An antibody Fv against a winged helix-turn-helix protein

The target is the winged helix-turn-helix domain-containing protein from Oxalobacteraceae: MPTLRQDATYISFPEILSSVLENSALPALGPFEQRILRTVARAGYDKSRLSVRDLMAMRELGAAATIHSRLKSMQKKGWISLADTEDARRKQVVLTEPALRILDEVGTRIEQTSKNKCL
The starting antibody Fv, heavy and light chains, each numbered straight through from its first residue: VH: QVQLQQSGPGLVKPSGTLSLTCAVSGASSSDEITISWVRQSPGRGLEWIGGIDTEGITDYSPSLKSRVTMSVDQPKNQFSLHLTSVTAADTAVYYCARQDEGFDYWGQGTLVTVSS VL: DIQLTQSPSSLSVSVGDRVTITCRASQAIGTRLAWYQQKPGKAPKLLLYAASTLQSGVPSRFSGSGSGTDFTLTISSLQPEDFATYYCQHYGAGFFFGGGTKVEIK

Co-folded model of the target and the binder:
């Protein structure tokens, strides 16, 4: 029986992201920003468009003022950009190319640590 | 190191306006932050009042929304709370706190007494 | 509004005891729950966030568990500096605090 089964079989997104960021040009994200990152990444995966207003209305993420300040912080850090739409008050949240490369690496490491194939 | 320093008068007359300031200093002075105000009284415990970010986006507690205003002096990272039409029920220790996952940094607290 | 009910409201315990405090939310809140320690005359201090994530600088004898509606703070071996009042808090669209649990010397 594996002695440290739970240590070996389960690595969380924050821990894998932190490892990938050791060699990255992008600054680290705090825990709230990481939740926003996953939300934006999921929307991109689903081909959904998310505006700043859409994110600020997501009650499961947090208070509107907090989401707004975290989005601005992520933009300054180079993780997202705010793209204009036909409605100038509705900025679309778009992952930057460096952010997409980091998320691809994170996804690769998550898949490599999966026990689905090795058992 | 992030520090939150509170100032403002500790005595306010009934029907007057409570006014407090929270100055944020340290390595995060140019960062995008959100400051919440929280109050605590012996009979009511901890109660969130509202929050504001460095660009002035606000959220107010529904129970206080009609009487609360928050503002920011962005260059100074100074955040202000105004609570109007105060009564004895507003007597409490008032805190500012930085908001992220929960409240990770707190001001020292200001006891505000509403008394004739 | 979300109501948080803490149990017990107070505890009489000795140094070295294992302490368990519960917090129950009136509706499901996922893991967006924080725990705070407060000593008299001081601001609350963040212990845990996201139900179980330990804040930097907090001793490892503190741990948290739960998701949904039922949450637990555990102190594995109480130290003299741990006598305080403990609060749970949900942080979502709004912010709601539990009523507190006072941990005092037996």
């Amino acid at each position: 029986m594996p002695t440290l089964r739970q240590d070996a079989t389960y690595i969380s997104f924050p821990e894998i992201l932190s490892s990938v960021l050791e060699n990255s040009a992008l600054p680290a994200l705090g825990p709230f920003e990481q939740r926003i990152l996953r939300t934006v990444a999921r929307a991109g995966y689903d081909k959904s468009r998310l505006s700043v207003r859409d994110l600020m209305a997501m009650r499961e993420l947090g208070a509107a003022a907090t989401i707004h300040s975290r989005l601005k912080s992520m933009q300054k850090k180079g993780w997202i950009s705010l793209a204009d739409t036909e409605d100038a008050r509705r900025k679309q949240v778009v992952l930057t190319e460096p952010a997409l490369r980091i998320l691809d690496e994170v996804g690769t490491r998550i898949e490599q640590t999966s026990k689905n194939k090795c058992l | 190191q992030v520090q939150l320093q509170q100032s403002g008068p500790g005595l306010v007359k009934p029907s007057g306006t409570l006014s407090l300031t929270c100055a944020v200093s340290g390595a995060s002075s140019s960062d995008e932050i959100t400051i919440s105000w929280v109050r605590q009284s012996p009979g009511r415990g901890l109660e969130w009042i509202g929050g504001i970010d460095t660009e002035g986006i606000t959220d107010y507690s529904p129970s206080l929304k009609s009487r609360v205003t928050m503002s920011v002096d962005q260059p100074k990272n100074q955040f202000s709370l105004h609570l109007t039409s105060v009564t004895a029920a507003d007597t409490a220790v008032y805190y500012c706190a930085r908001q992220d996952e929960g409240f990770d940094y707190w001001g020292q607290g200001t006891l505000v007494t509403v008394s004739s | 509004d979300i109501q948080l009910t803490q149990s017990p409201s107070s505890l009489s315990v000795s140094v070295g005891d294992r302490v368990t405090i519960t917090c129950r939310a009136s509706q499901a809140i996922g893991t967006r729950l924080a725990w705070y320690q407060q000593k008299p005359g001081k601001a609350p201090k963040l212990l845990l966030y996201a139900a179980s994530t330990l804040q930097s600088g907090v001793p490892s004898r503190f741990s948290g568990s739960g998701s949904g509606t039922d949450f637990t703070l555990t102190i594995s071996s109480l130290q003299p500096e741990d006598f305080a009042t403990y609060y749970c808090q949900h942080y979502g669209a709004g912010f709601f605090f539990g009523g507190g649990t006072k941990v005092e010397i037996k």
The structures and the effects on binding described here were all computed; they are a prediction model's reasonable guesses, and nothing was measured.

The first design carried one replacement, heavy I33→L in CDR-H1, and it was predicted to leave the stability of the complex about where it was. I33 sat at the edge of the interface, just within reach of the target's S69 and R70, and L33 stayed near S69 only. Swapping one greasy side chain for another of the same size probably changed little because so little rested on it. The parent stayed as it was.

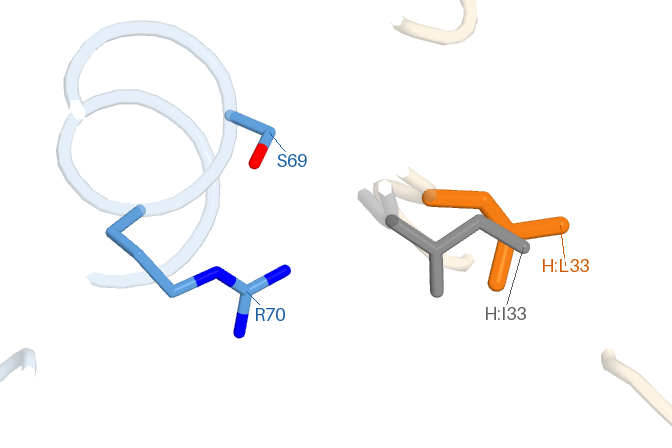
Heavy I33→L beside target S69 and R70, with the old side chain in gray, the new one in orange and the target's residues in blue. Here and below, any dashes link polar atoms that lie close in one sampled model; the text goes by what most predictions agree on, which may be fewer bonds.

The next design combined heavy E32→Q in CDR-H1, heavy Q99→L in CDR-H3 and light F95→W in CDR-L3. Together they were predicted to strongly destabilize the complex. In the parent, E32 formed a salt bridge with the target's K76, Q99 hydrogen-bonded to T66, and F95 packed against A63. The model could not place the new side chains reliably. Glutamine has no charge to offer K76 and leucine cannot hydrogen-bond through its side chain, so either loss may have mattered, but the three cannot be separated. The parent was kept.

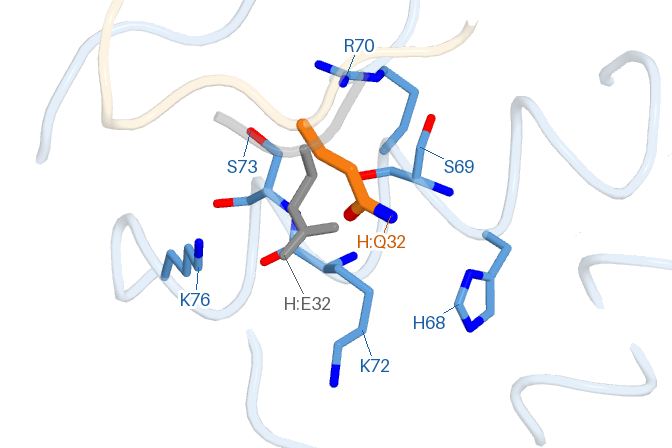
Heavy E32→Q, laid onto the earlier design's pose, with target H68, S69, R70, K72, S73 and K76.

Another group followed: heavy D59→A in CDR-H2, heavy E101→W in CDR-H3 and light R32→N in CDR-L1. This design, too, was predicted to destabilize the complex strongly. D59 had hydrogen-bonded to the target's backbone at A64 and A65. E101 had done the same at F32 while pairing its charge with R35, and light R32 had reached the backbone of R59 and E60. Alanine cannot make such side-chain hydrogen bonds, and tryptophan has no charge for R35. Those are likely costs, though the new pose was unreliable and the blame cannot be divided. The parent did not change.

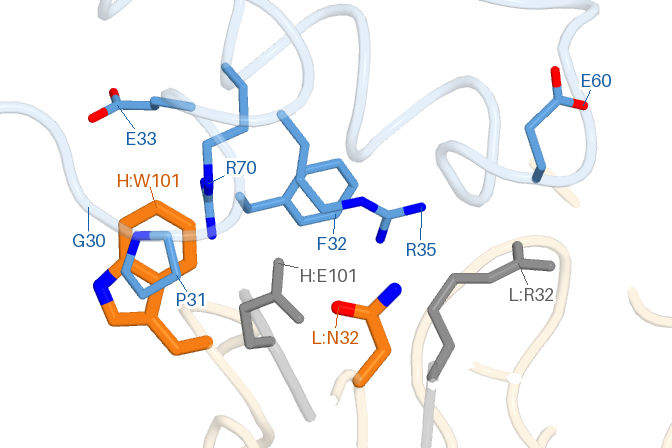
Heavy E101→W and light R32→N, with target G30, P31, F32, E33, R35, E60 and R70.

Heavy I57→R, in CDR-H2, was tried alone, and the model predicted that it would strongly destabilize the complex. I57 had packed on the target's A65 and H68. Arginine is longer and charged, and it probably suits a spot lined by a small alanine poorly. No dependable position for R57 emerged, so its new contacts cannot be described. I57 stayed in the parent.

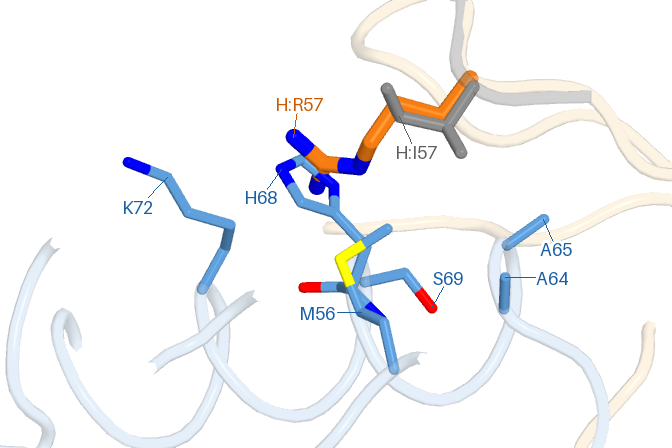
Heavy I57→R, laid onto the earlier design's pose, with target M56, A64, A65, H68, S69 and K72.

Then came heavy T34→A in CDR-H1, heavy T58→G in CDR-H2 and light G92→R in CDR-L3, in one design. It was predicted to destabilize the complex, though less drastically than the one before it. T34 had hydrogen-bonded to S69 and to the backbone of A65, T58 had no lasting contact with the target, and light G92 had shared a backbone-to-backbone hydrogen bond with A63. Alanine cannot replace threonine's side-chain hydrogen bonds, which may explain part of the loss. The modelled pose was too uncertain to say more, and all three replacements were dropped.

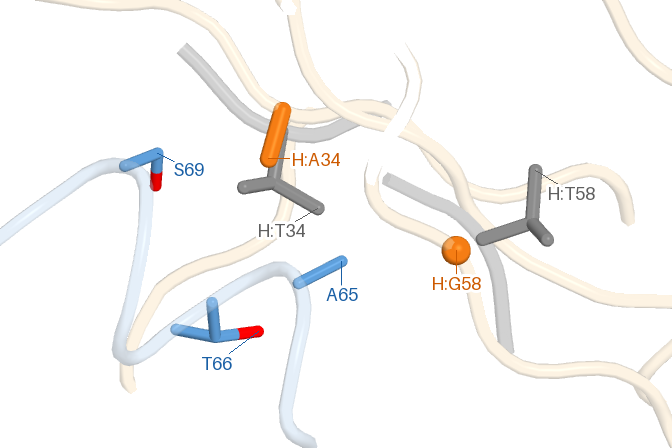
Heavy T34→A and T58→G, with target A65, T66 and S69.

The following design held heavy D59→E in CDR-H2 with heavy D100→F and E101→D in CDR-H3. The prediction was a strongly destabilized complex. Two of these replacements kept the negative charge and changed only the side chain's length, while D100, which had merely brushed P31, F32, T66 and R70, became a large aromatic. Length may matter where D59 and E101 meet the target's backbone, but the phenylalanine could equally be at fault. The new contacts could not be read with any confidence, and the parent stood.

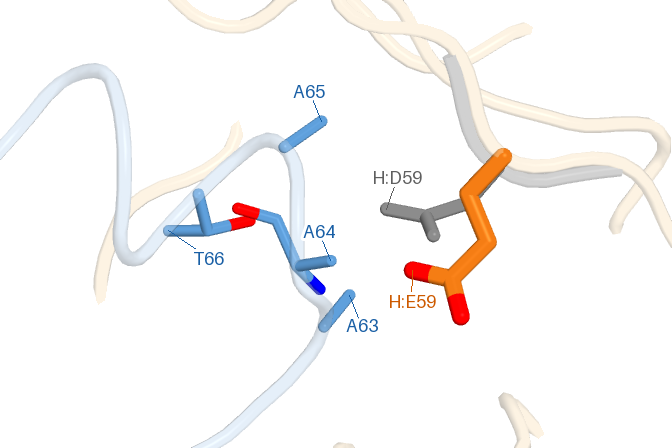
Heavy D59→E, laid onto the earlier design's pose, with target A63, A64, A65 and T66.

Heavy E101→L put a single replacement at that CDR-H3 position, and it was predicted to strongly destabilize the complex. E101 had packed on the target's P31, hydrogen-bonded to the backbone of F32 and formed a salt bridge with R35. Leucine can do neither of the last two, which is the likeliest reason for the result, even though its own placement was unclear. E101 was retained.

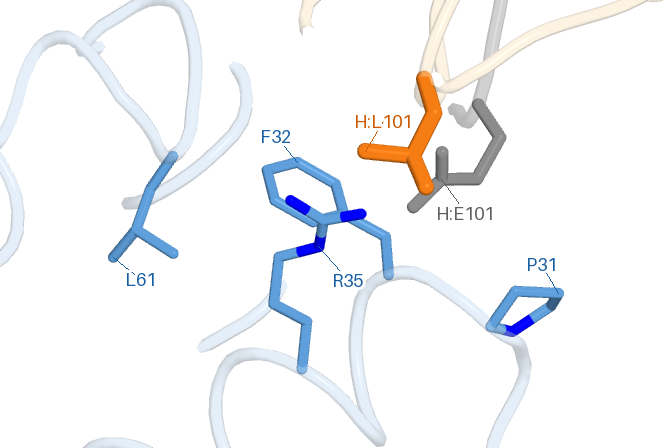
Heavy E101→L, with target P31, F32, R35 and L61.

Heavy E32→S, again a lone replacement, was predicted to stabilize the complex, and S32 was carried forward into a new parent. E32 had spread over S69, K72, S73 and K76 and paired its charge with K76. Serine gave up that salt bridge but still packed on S69 and K72, and the backbone at this position kept its hydrogen bond to R70. The contact list alone does not explain a gain. One possibility is that a small, uncharged side chain pays less for being stripped of water.

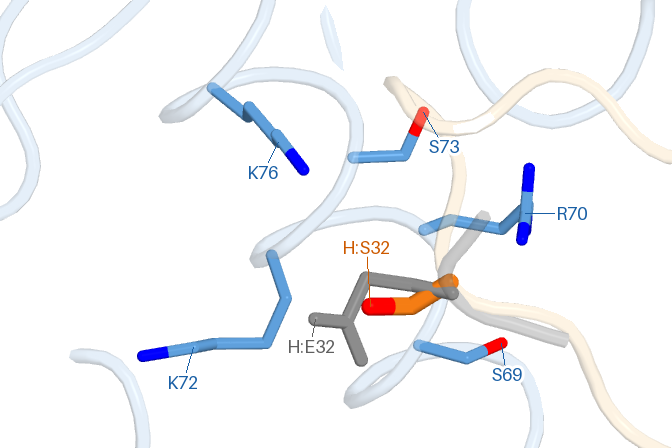
Heavy E32→S, with target S69, R70, K72, S73 and K76.

Next door, heavy D31→N was predicted to destabilize the complex. D31 had no lasting contact in this parent, and N31 only came near the target's K76. The backbone of heavy S30 even picked up a hydrogen bond to K76, so the contacts do not account for the loss. The missing negative charge, close to a lysine, is a reasonable suspect. D31 stayed.

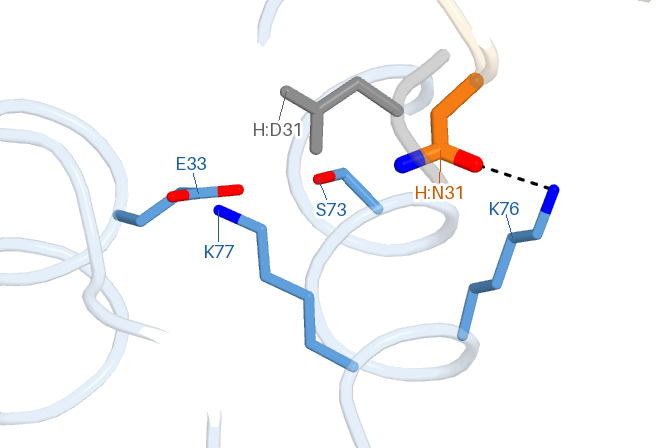
Heavy D31→N, with target E33, S73, K76 and K77.

Heavy D53→N, in CDR-H2, was predicted to stabilize the complex and became part of the parent. D53 had hydrogen-bonded to the target's H68 and packed on S69. N53 kept the bond to H68 and added others to S69 and to the backbone of A65, against which it also packed. S32 now hydrogen-bonded to S69 as well, while heavy E55 lost its salt bridge with K72. A neutral amide is a versatile hydrogen-bonding group, and that probably suited this polar corner better than a carboxylate did.

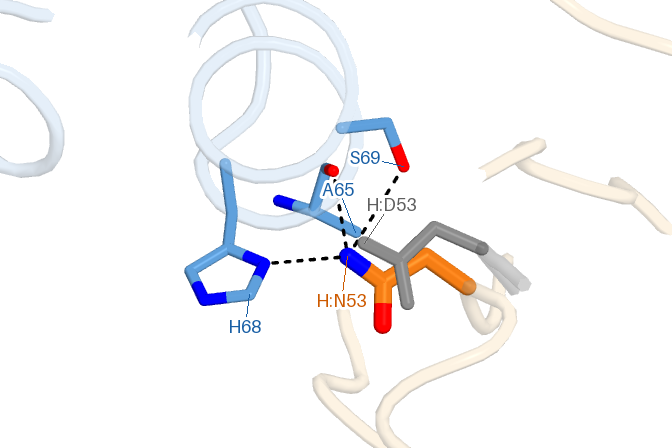
Heavy D53→N, with target A65, H68 and S69.

Heavy T34→K was predicted to strongly destabilize the complex. In the parent, T34 packed on the target's A65 and hydrogen-bonded to that residue's backbone and to S69. Lysine is much longer and carries a positive charge, and there was probably no room for it here. Its pose could not be trusted, so that remains an inference. T34 was kept.

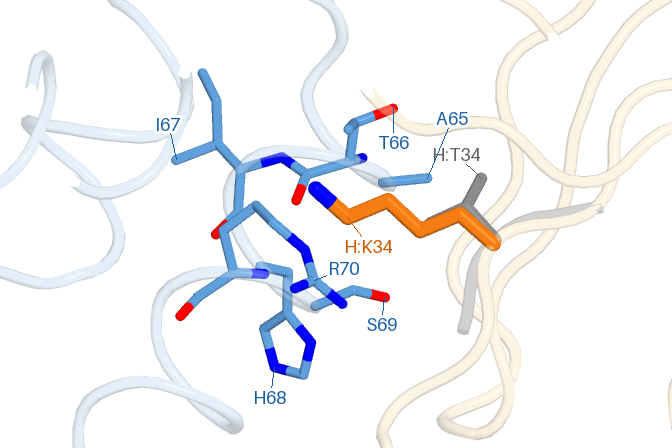
Heavy T34→K, laid onto the earlier design's pose, with target A65, T66, I67, H68, S69 and R70.

Heavy D31→N returned, this time with heavy F103→L in CDR-H3 and light T31→Y in CDR-L1. The three together were predicted to destabilize the complex. In this newer parent, D31 formed a salt bridge with the target's K76, and N31 replaced it with a hydrogen bond. Neither F103 nor light T31 had a lasting contact, before or after. Losing the charge pair is the plainest explanation, in line with the earlier result for D31→N alone, but the other two replacements cannot be cleared. None was carried forward.

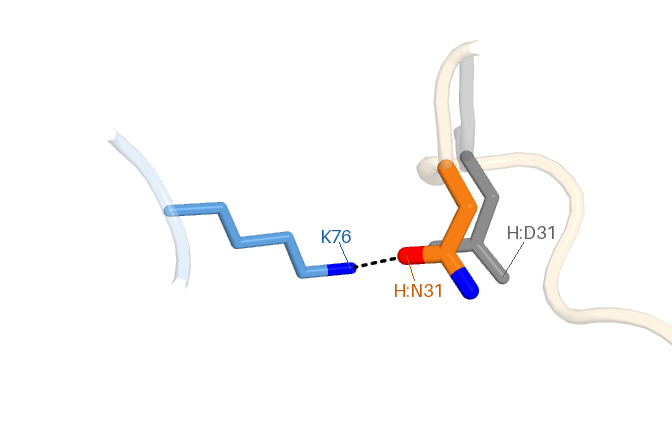
Heavy D31→N, with target K76.

Heavy E101→F was predicted to strongly destabilize the complex. Here the model did show the new contacts: F101 packed on the target's P31 and F32, but the hydrogen bond to the backbone of F32 and the salt bridge with R35 were gone. Aromatic packing apparently did not make up for those polar contacts. E101 remained in the parent.

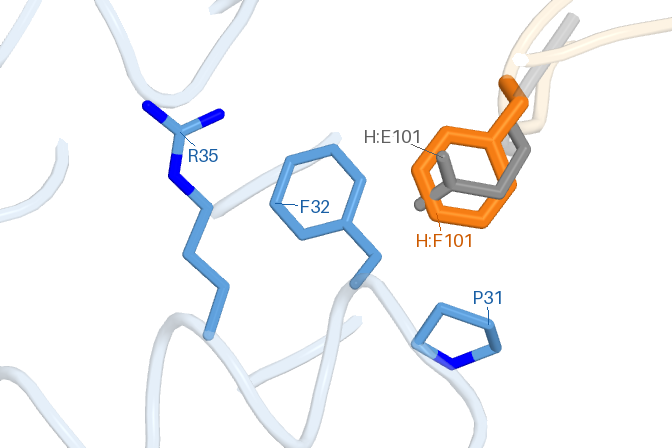
Heavy E101→F, with target P31, F32 and R35.

With heavy T34→Y, the complex was again predicted to be strongly destabilized. Tyrosine can hydrogen-bond, as threonine does, but it is far bulkier, and the space beside the target's A65 and S69 was probably too tight for it. The model settled on no reliable placement. T34 stayed.

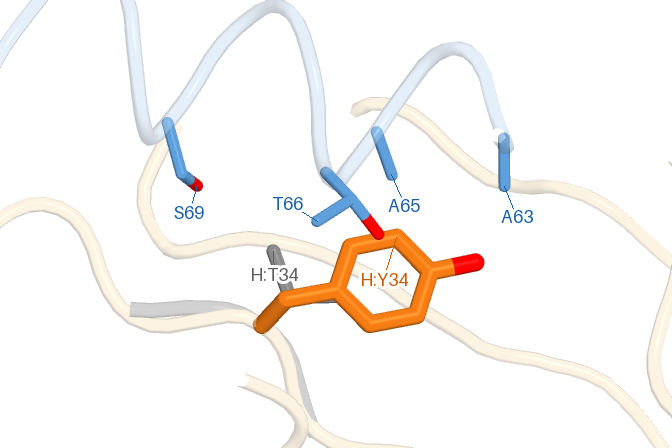
Heavy T34→Y, laid onto the earlier design's pose, with target A63, A65, T66 and S69.

Heavy E101→S was predicted to destabilize the complex, a milder verdict than leucine or phenylalanine had received at the same position. S101 came close to the target's F32 without settling there, and the salt bridge with R35 and the hydrogen bond to F32's backbone both disappeared. Serine is polar, but it is short and uncharged, so it probably could not stand in for glutamate. The parent was unchanged.

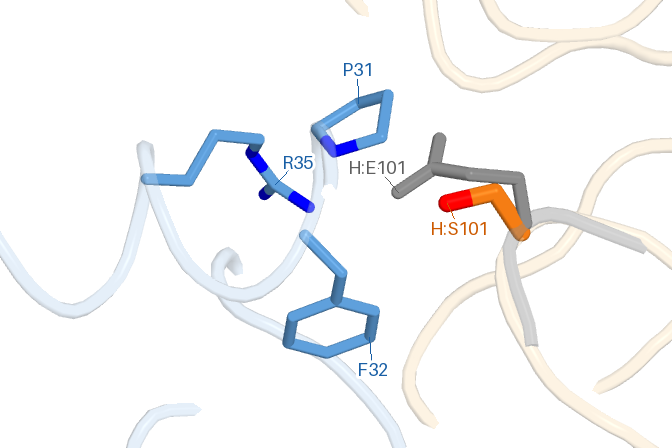
Heavy E101→S, with target P31, F32 and R35.

Heavy S32→D brought a negative charge back to CDR-H1, and it was predicted to destabilize the complex. D32 did form a salt bridge with the target's K76, but D31 lost its own to the same lysine. Heavy T34 also lost its hydrogen bond to the backbone of A65. One charge pair seems merely to have replaced another, with two acidic neighbors now side by side. S32 was kept.

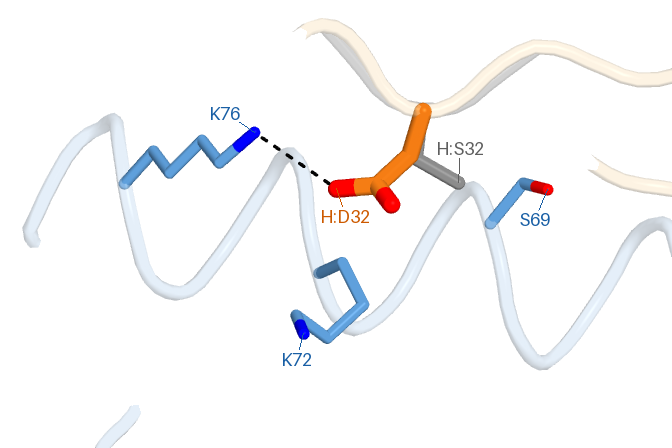
Heavy S32→D, with target S69, K72 and K76.

Another design joined heavy T34→V in CDR-H1, heavy D100→Q in CDR-H3 and light T31→Y in CDR-L1. It was predicted to stabilize the complex, and all three replacements entered the parent. V34 gave up threonine's hydrogen bonds but still packed on the target's A65. Q100 hydrogen-bonded to R70 through both its side chain and its backbone, where D100 had only come near. Light Y31 just grazed R5. The new bonds to R70 are a plausible source of the gain, but no design separated the three.

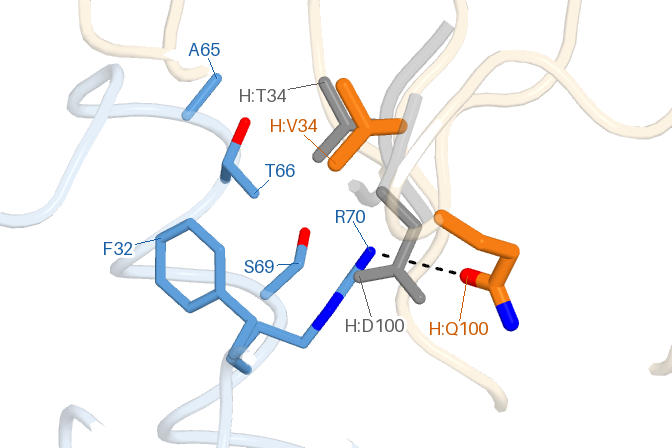
Heavy T34→V and D100→Q, with target F32, A65, T66, S69 and R70.

That design was the best overall, and it was predicted to stabilize the complex strongly relative to the starting antibody. It carries heavy E32→S, T34→V, D53→N and D100→Q, and light T31→Y: VH: QVQLQQSGPGLVKPSGTLSLTCAVSGASSSDSIVISWVRQSPGRGLEWIGGINTEGITDYSPSLKSRVTMSVDQPKNQFSLHLTSVTAADTAVYYCARQQEGFDYWGQGTLVTVSS VL: DIQLTQSPSSLSVSVGDRVTITCRASQAIGYRLAWYQQKPGKAPKLLLYAASTLQSGVPSRFSGSGSGTDFTLTISSLQPEDFATYYCQHYGAGFFFGGGTKVEIK

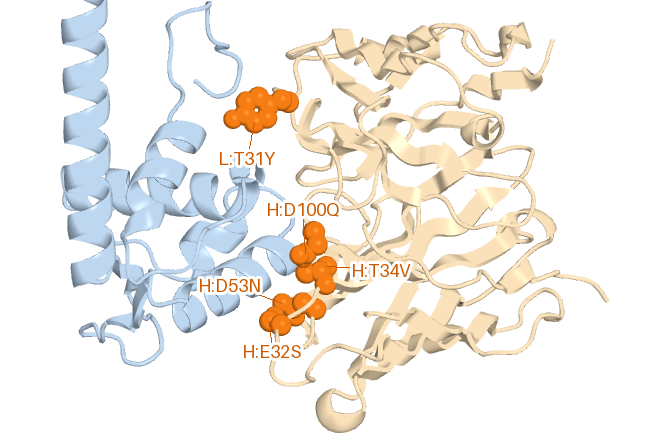
The whole final complex, target in pale blue and binder in pale orange, with the side chains that differ from the start shown as orange spheres.

What does this target want from a binder? The clearest answer comes from heavy 101. The predictions favor glutamate there, reaching the target's R35 and the backbone of F32. Leucine, phenylalanine and serine each lost ground when tried alone, so grease, aromatic bulk or simple polarity does not seem to be enough.

Around the target's K76, they favor one well-placed acid rather than as much negative charge as possible. Aspartate at heavy 31 did better than asparagine, while at heavy 32 small, neutral serine did better than glutamate or aspartate. At heavy 53, asparagine was favored over aspartate, with hydrogen bonds to H68, S69 and the backbone of A65.

Against A65 the binder should stay compact. Heavy 57 favors isoleucine over arginine, and heavy 34 has no apparent room for lysine or tyrosine. Valine is acceptable at 34 in the company it arrived with, but its own contribution is unknown.

Other positions call for more caution. Heavy D59 and Q99 and light R32 and G92 all touch the target in the final model, and the designs that replaced them did worse, but always with other replacements present. Keeping them is the safer reading. Glutamine at heavy 100 is promising for its bonds to R70, though it too arrived in a group. Light Y31 appeared in one design that lost and one that gained, so its value remains open.

The predictions, then, favor an acid for R35, another for K76, neutral hydrogen-bonding groups around S69 and H68, and small or modest greasy side chains over A65. They warn against long or bulky side chains in that tight spot, and against giving up the glutamate at heavy 101.